Antibody mutations against a DUF4313 domain-containing protein

The target is a DUF4313 domain-containing protein from Bacteroidales: METKTIIIEGREFNLIRFKNEWVFPFITTYECGLGSPIAFMLYYLVGDSLEYYTCVTVNLPECKRSAGCQFIDTNNNDSNILDWLEENKFGERTNRIGTSGFCTYPEFDFYKGEKFHEYKKMSENL

The starting antibody Fv, with VH and VL each numbered sequentially: VH: QVQLVQSGAEVKKPGASVKVSCKAFGYNFTGGQIHWVRQAPGQGLEWVGWIFIGLNDTNYAQKFQGRVTMTRDTSISTAYMELSRLRSDDTAVYYCARWDDLIKFGDIWGQGTMVTVSS VL: DIQMTQSPSSVSASVGDRVTIACRASESIENKLNWYQQRPGKAPQLLIYAADRLKSGVPSRFSGSGSGTDFTLTINSLQPEDFATYYCQQYYTSRLTFGGGTKLEIK

Predicted complex (target, then binder):
């Protein structure tokens, strides 16, 4: 995994590659839904700052999901987003889906990702 | 440059609703939170809640739960706070503020919107 | 919710004085504390974040200290523009809370 470190306002950010961008995976939780549902966002480097790029997850509070899992917003993100997550060791897709209106969203198991746990800890220590 | 511009002052009767807007300029609006903070005349700052724009996720202070709704329209870079069943002690200046979720502070504040609730 | 208590509620001081303002949390918030300055009729402005880090552009006469439950804002050699109200604010939880404020007045 290619990495780059930057410092912003005295805080250190370890960036990784997403397509042609340097990104920081920012991991937090949605307020709505049981079990503190995982929110996985990407911020990208613009000049000397990090700016919001996309939210990888989608929260479906009325859909059941397994522990450590969240639905992936494959409708608003690059078609390769699931492959990128697996290639970078953030976890594994499951065989389950969630549905909202006409859209379906694959479930992804983040707890199986060693990099998920690393970036979750970094995000919590910001 | 980066700024938040709020809608103008409102005068309301008890029992009505008010909807305050907060338009963002000069940054990626979808990338953070907008917090709403109010200040009654001569009083301190009181946090009302936040909306995480990109997640469309909200959190409200307990005293406003059930009376406040925070929304956004990303196509016009605008956040909204609606407060219902107004009463006289809701008279306050309402501020919106950009919150940088990576470094955990509000660095850009709107100019404030005076909401007056009187009979 | 975490209660934030500021003391004193007001303080009178002269230009050139050193002033300290205290903020106490009802439970440990680690270093997750901001300090804001609010001049009359204006929106608040951030001075200090993470308890002791100055925001860019804030004069070095301002300093913050503390962790856990007890925090202090110090202003060395007061200037005329420092007469304002100061608020602490915790962000340890997702529901933010402010202290009651400390009004700094000209003696």

All structures here are computed, so every effect on binding is a prediction rather than a measurement.

What does VH L102M do in CDR-H3? It reduces predicted binding. The leucine nestles among target F13, F24, F26, Y43, L50 and L126, a hydrophobic and largely aromatic pocket. With methionine, the antibody cannot be placed reliably, so its contacts are unknown. A flexible, unbranched chain may fill this pocket less well. The starting design remains the parent sequence.

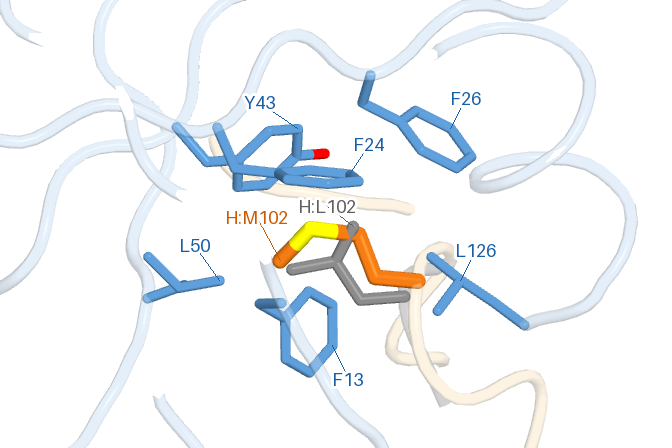
VH L102M, with the old side chain gray, the new one orange, and target F13, F24, F26, Y43, L50 and L126 blue. Dashes in these pictures mark polar contacts in a single prediction; the text goes by what most predictions agree on, which may be fewer bonds.

How does VH L102D fare together with VL Y91N? This candidate is a poorer predicted binder and is dropped. Its pose is uncertain, but aspartate would bring a charge into the hydrophobic pocket, which is usually costly. VL Y91, in CDR-L3, only grazes target R11 in the parent sequence. The effects of the two mutations cannot be separated.

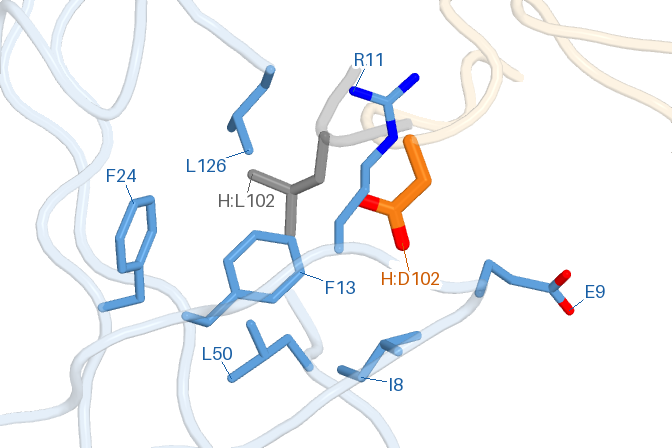
VH L102D overlaid on the parent pose, with target residues including F13, F24, L50 and L126.

Does VL R53L, in CDR-L2, change anything? Predicted binding is essentially unchanged, and arginine stays. It hydrogen-bonds to the backbone of target G10 but lies near the like charge of target R11. Leucine merely brushes target E9, and the backbone of VH I103 loses its hydrogen bond to target R11. Relief from repulsion may offset the lost bonds.

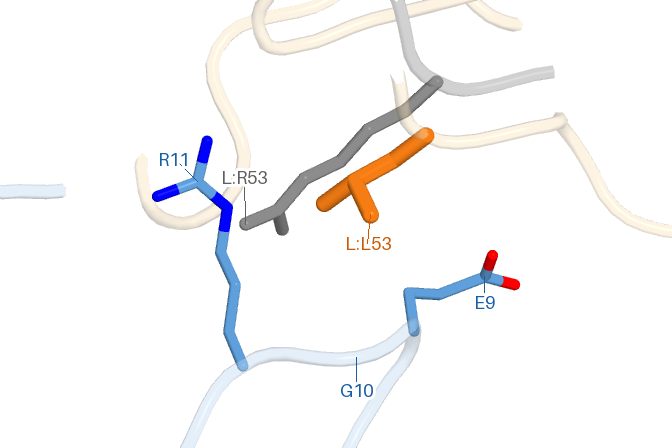
VL R53L beside target E9, G10 and R11.

What follows from VH T30L in CDR-H1? Predicted binding is greatly improved, and this candidate becomes the parent sequence. Both residues rest against target Y52, but the longer, nonpolar leucine plausibly covers the ring better. Elsewhere, VH K104 gains contact with target L126, while the backbone of VH G31 loses its hydrogen bond to target Y43.

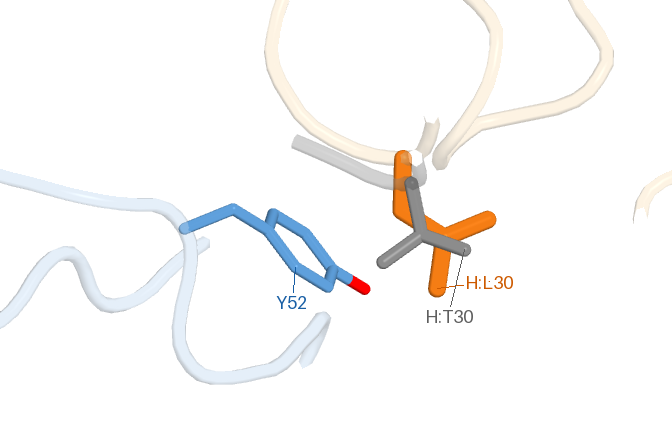
VH T30L beside target Y52.

What if VH L30F is combined with VH L102G? By the model, the candidate is far less likely to bind, and neither mutation is kept. No dependable pose emerges. Glycine removes the side chain that fills the aromatic pocket, while phenylalanine adds bulk at the position facing target Y52. Either or both could be responsible.

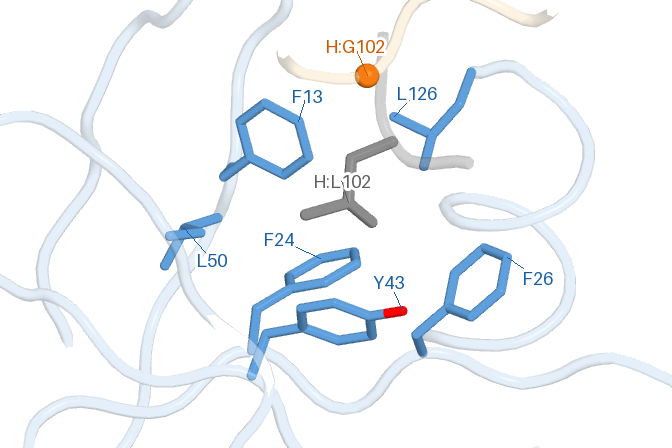
VH L102G overlaid on the parent pose, among target F13, F24, F26, Y43, L50 and L126.

How does CDR-H3 respond to VH I103W? Predicted binding is reduced, so isoleucine stays. It lies against target E9 and hydrogen-bonds through its backbone to target R11. Tryptophan spreads across target I8, E9, R11 and F13 but lacks that bond. VH N28, L55 and K104 also lose contact with target Y52, A39 and L126, respectively, suggesting that the large ring shifts the whole fit.

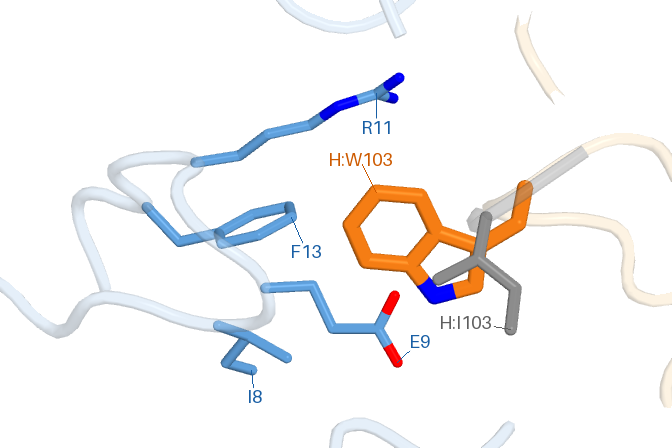
VH I103W with target I8, E9, R11 and F13.

What about VH L30I, which exchanges leucine for its isomer? The candidate is a poorer predicted binder and is set aside. Isoleucine still meets target Y52, although VH N28 no longer does. Like the original threonine, isoleucine branches next to the backbone, so leucine's advantage may lie in shape as well as hydrophobicity.

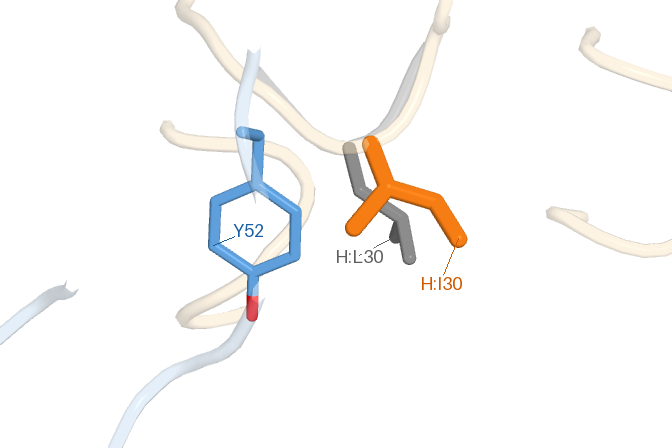
VH L30I beside target Y52.

What is the effect of VH G54A in CDR-H2? The model makes this candidate far more likely to bind, and it becomes the parent sequence. Glycine hardly reaches target Y52 and C55, whereas alanine sets its methyl group against target Y52. Filling that small gap appears to outweigh the loss of the contact between VH N28 and the same tyrosine.

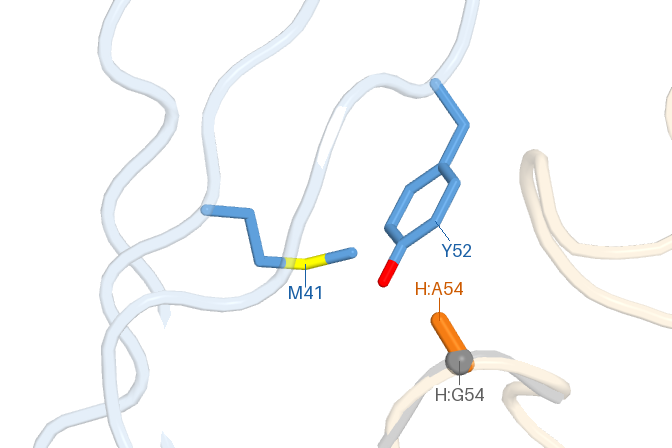
VH G54A with target M41 and Y52.

How do VH L30F and VH L55W perform as a pair? Predicted binding is sharply reduced, and both leucines stay. Phenylalanine keeps the contact with target Y52. In CDR-H2, tryptophan keeps target Y30, A39 and M41 and adds C55. Hydrogen bonds also form from VH N59 to target E31 and from VL S56 to target E9. However, VH D57 loses its contact with target Y30 and its bond to the target C32 backbone, and VL K32 loses its bond to the target L126 backbone. The larger rings may displace their neighbors, though neither can be blamed alone.

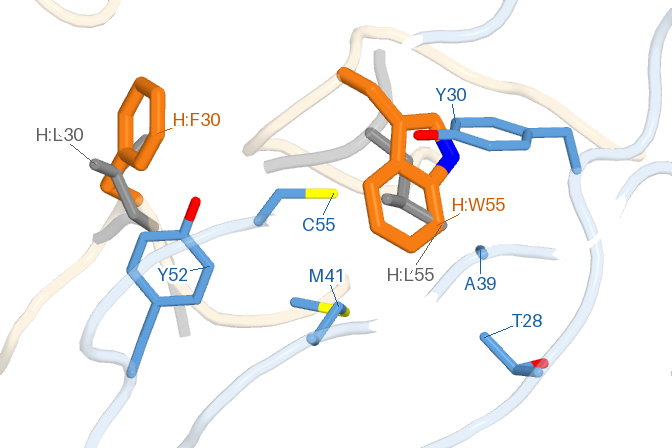
VH L30F and L55W with target T28, Y30, A39, M41, Y52 and C55.

What happens with VH D101V and VH I103L, both in CDR-H3? The result is a much better predicted binder and the new parent sequence. Valine keeps aspartate's contact with target F26 and gives up its hydrogen bond to target Y43, which now bonds to the VH G31 backbone. Leucine preserves the contact with target E9 and the backbone bond to target R11, and trades packing against R11 for target I8 and F13. VL K55 gains a salt bridge to target E9, while VL R53 loses a bond to that residue's backbone. Removing a charge beside an aromatic ring and reaching more nonpolar surface could both help, but the credit belongs to the pair.

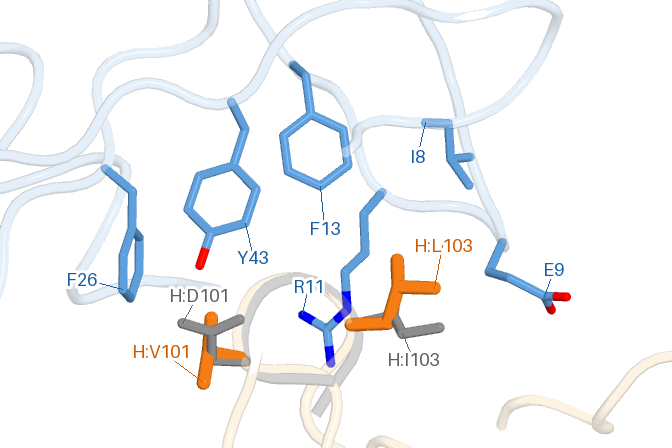
VH D101V and I103L with target I8, E9, R11, F13, F26 and Y43.

What does VH G31N bring to CDR-H1? Predicted binding stays about level, and glycine is retained. Its backbone bond to target Y43 gives way to asparagine's contact with target E51 and hydrogen bond to the target Y52 backbone. VH L55 also loses touch with target A39. The gains and losses seem to cancel.

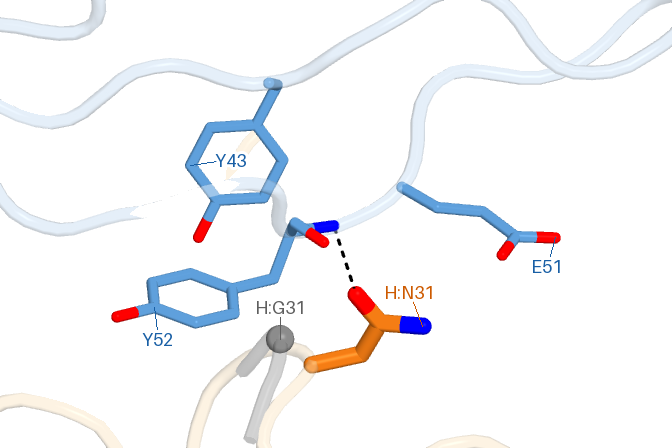
VH G31N with target Y43, E51 and Y52.

How does the charge reversal VL K55E in CDR-L2 turn out? By the model, the candidate is about as likely to bind as the parent sequence, which stands. Lysine's salt bridge to target E9 disappears, glutamate finds no lasting partner, and VL Y49 loses its bond to the target E9 backbone. These losses do not explain the outcome, though salt bridges exposed to water often contribute little.

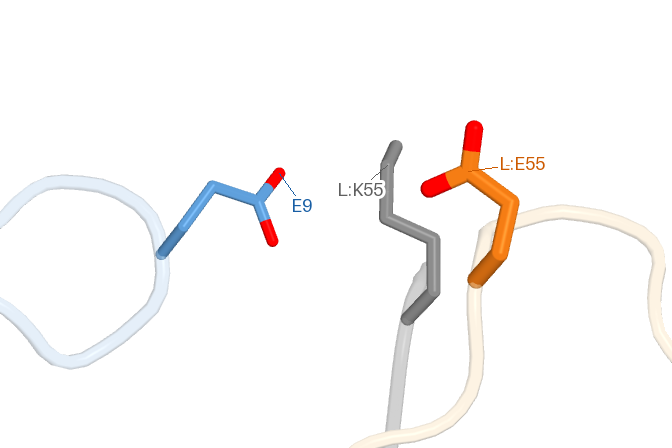
VL K55E near target E9.

How does VH L102Y suit the aromatic pocket? Predicted binding is reduced, and leucine is kept. Tyrosine retains target F13, F26, Y43 and L50 and hydrogen-bonds to the L50 backbone, but loses target F24. Next door, VH L103 exchanges target I8 for R11, and VH K104 loses target R11 and L126. VL R53 also comes near the like charge of target R11. The ring probably fits only by disturbing the loop.

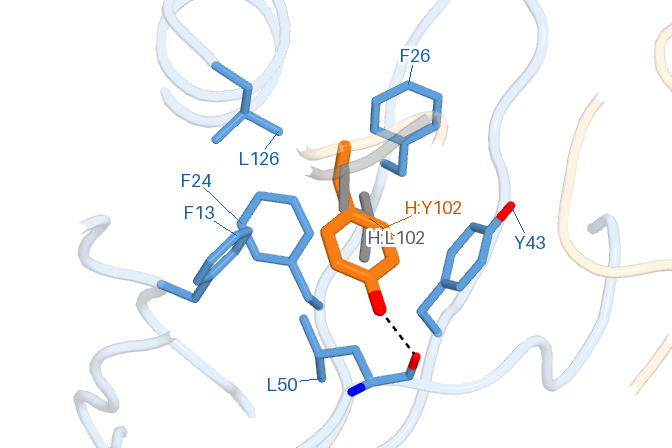
VH L102Y among target F13, F24, F26, Y43, L50 and L126.

Does VL S94T in CDR-L3 make a difference? Predicted binding is much the same, so serine remains. Both residues only skim target E31, and the added methyl group apparently finds little to engage.

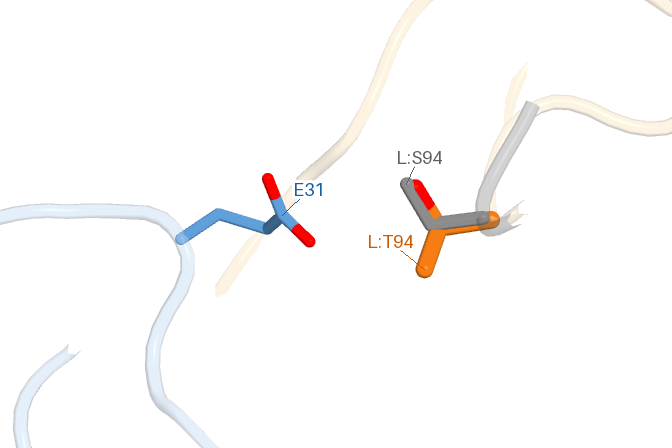
VL S94T near target E31.

The best design overall carries VH T30L, G54A, D101V and I103L. It is a far better predicted binder than the start, with a confidently modeled interface: VH: QVQLVQSGAEVKKPGASVKVSCKAFGYNFLGGQIHWVRQAPGQGLEWVGWIFIALNDTNYAQKFQGRVTMTRDTSISTAYMELSRLRSDDTAVYYCARWDVLLKFGDIWGQGTMVTVSS VL: DIQMTQSPSSVSASVGDRVTIACRASESIENKLNWYQQRPGKAPQLLIYAADRLKSGVPSRFSGSGSGTDFTLTINSLQPEDFATYYCQQYYTSRLTFGGGTKLEIK

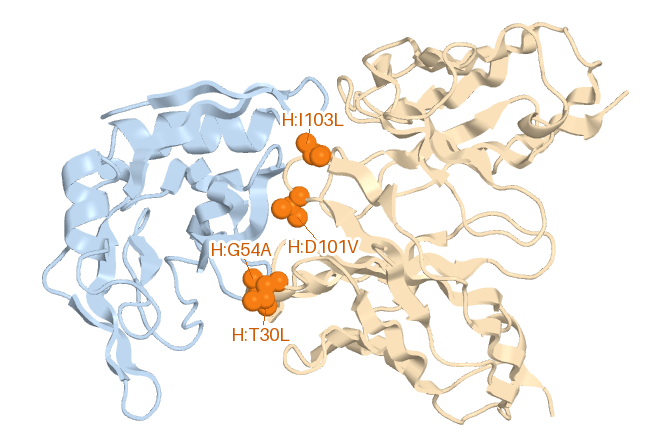
The final complex, with the target pale blue, the antibody pale orange, and the side chains changed by VH T30L, G54A, D101V and I103L as orange spheres.

What does this target want from a binder? The predictions favor closely fitting aliphatic side chains on the VH loops. In CDR-H3, L102 fills the pocket of target F13, F24, F26, Y43 and L50. It is flanked by VH V101 on target F26 and VH L103 on target I8, E9 and F13, which are favored as a pair. Target Y52 is best matched by leucine at VH 30 and alanine at VH 54, while VH L55 covers target Y30, A39, M41 and C55.

Polar contacts surround these patches, including VH D57 with the backbone of target E31 and C32, and CDR-L2 of VL with target E9 and G10. Yet the mutations tried at VH 31 and VL 53, 55 and 94 hardly move predicted binding. The predictions argue against replacing VH L102, branching next to the backbone at VH 30, placing tryptophan at VH 103, or putting large rings at VH 30 and 55 together. On this surface, shape appears to matter more than added bulk.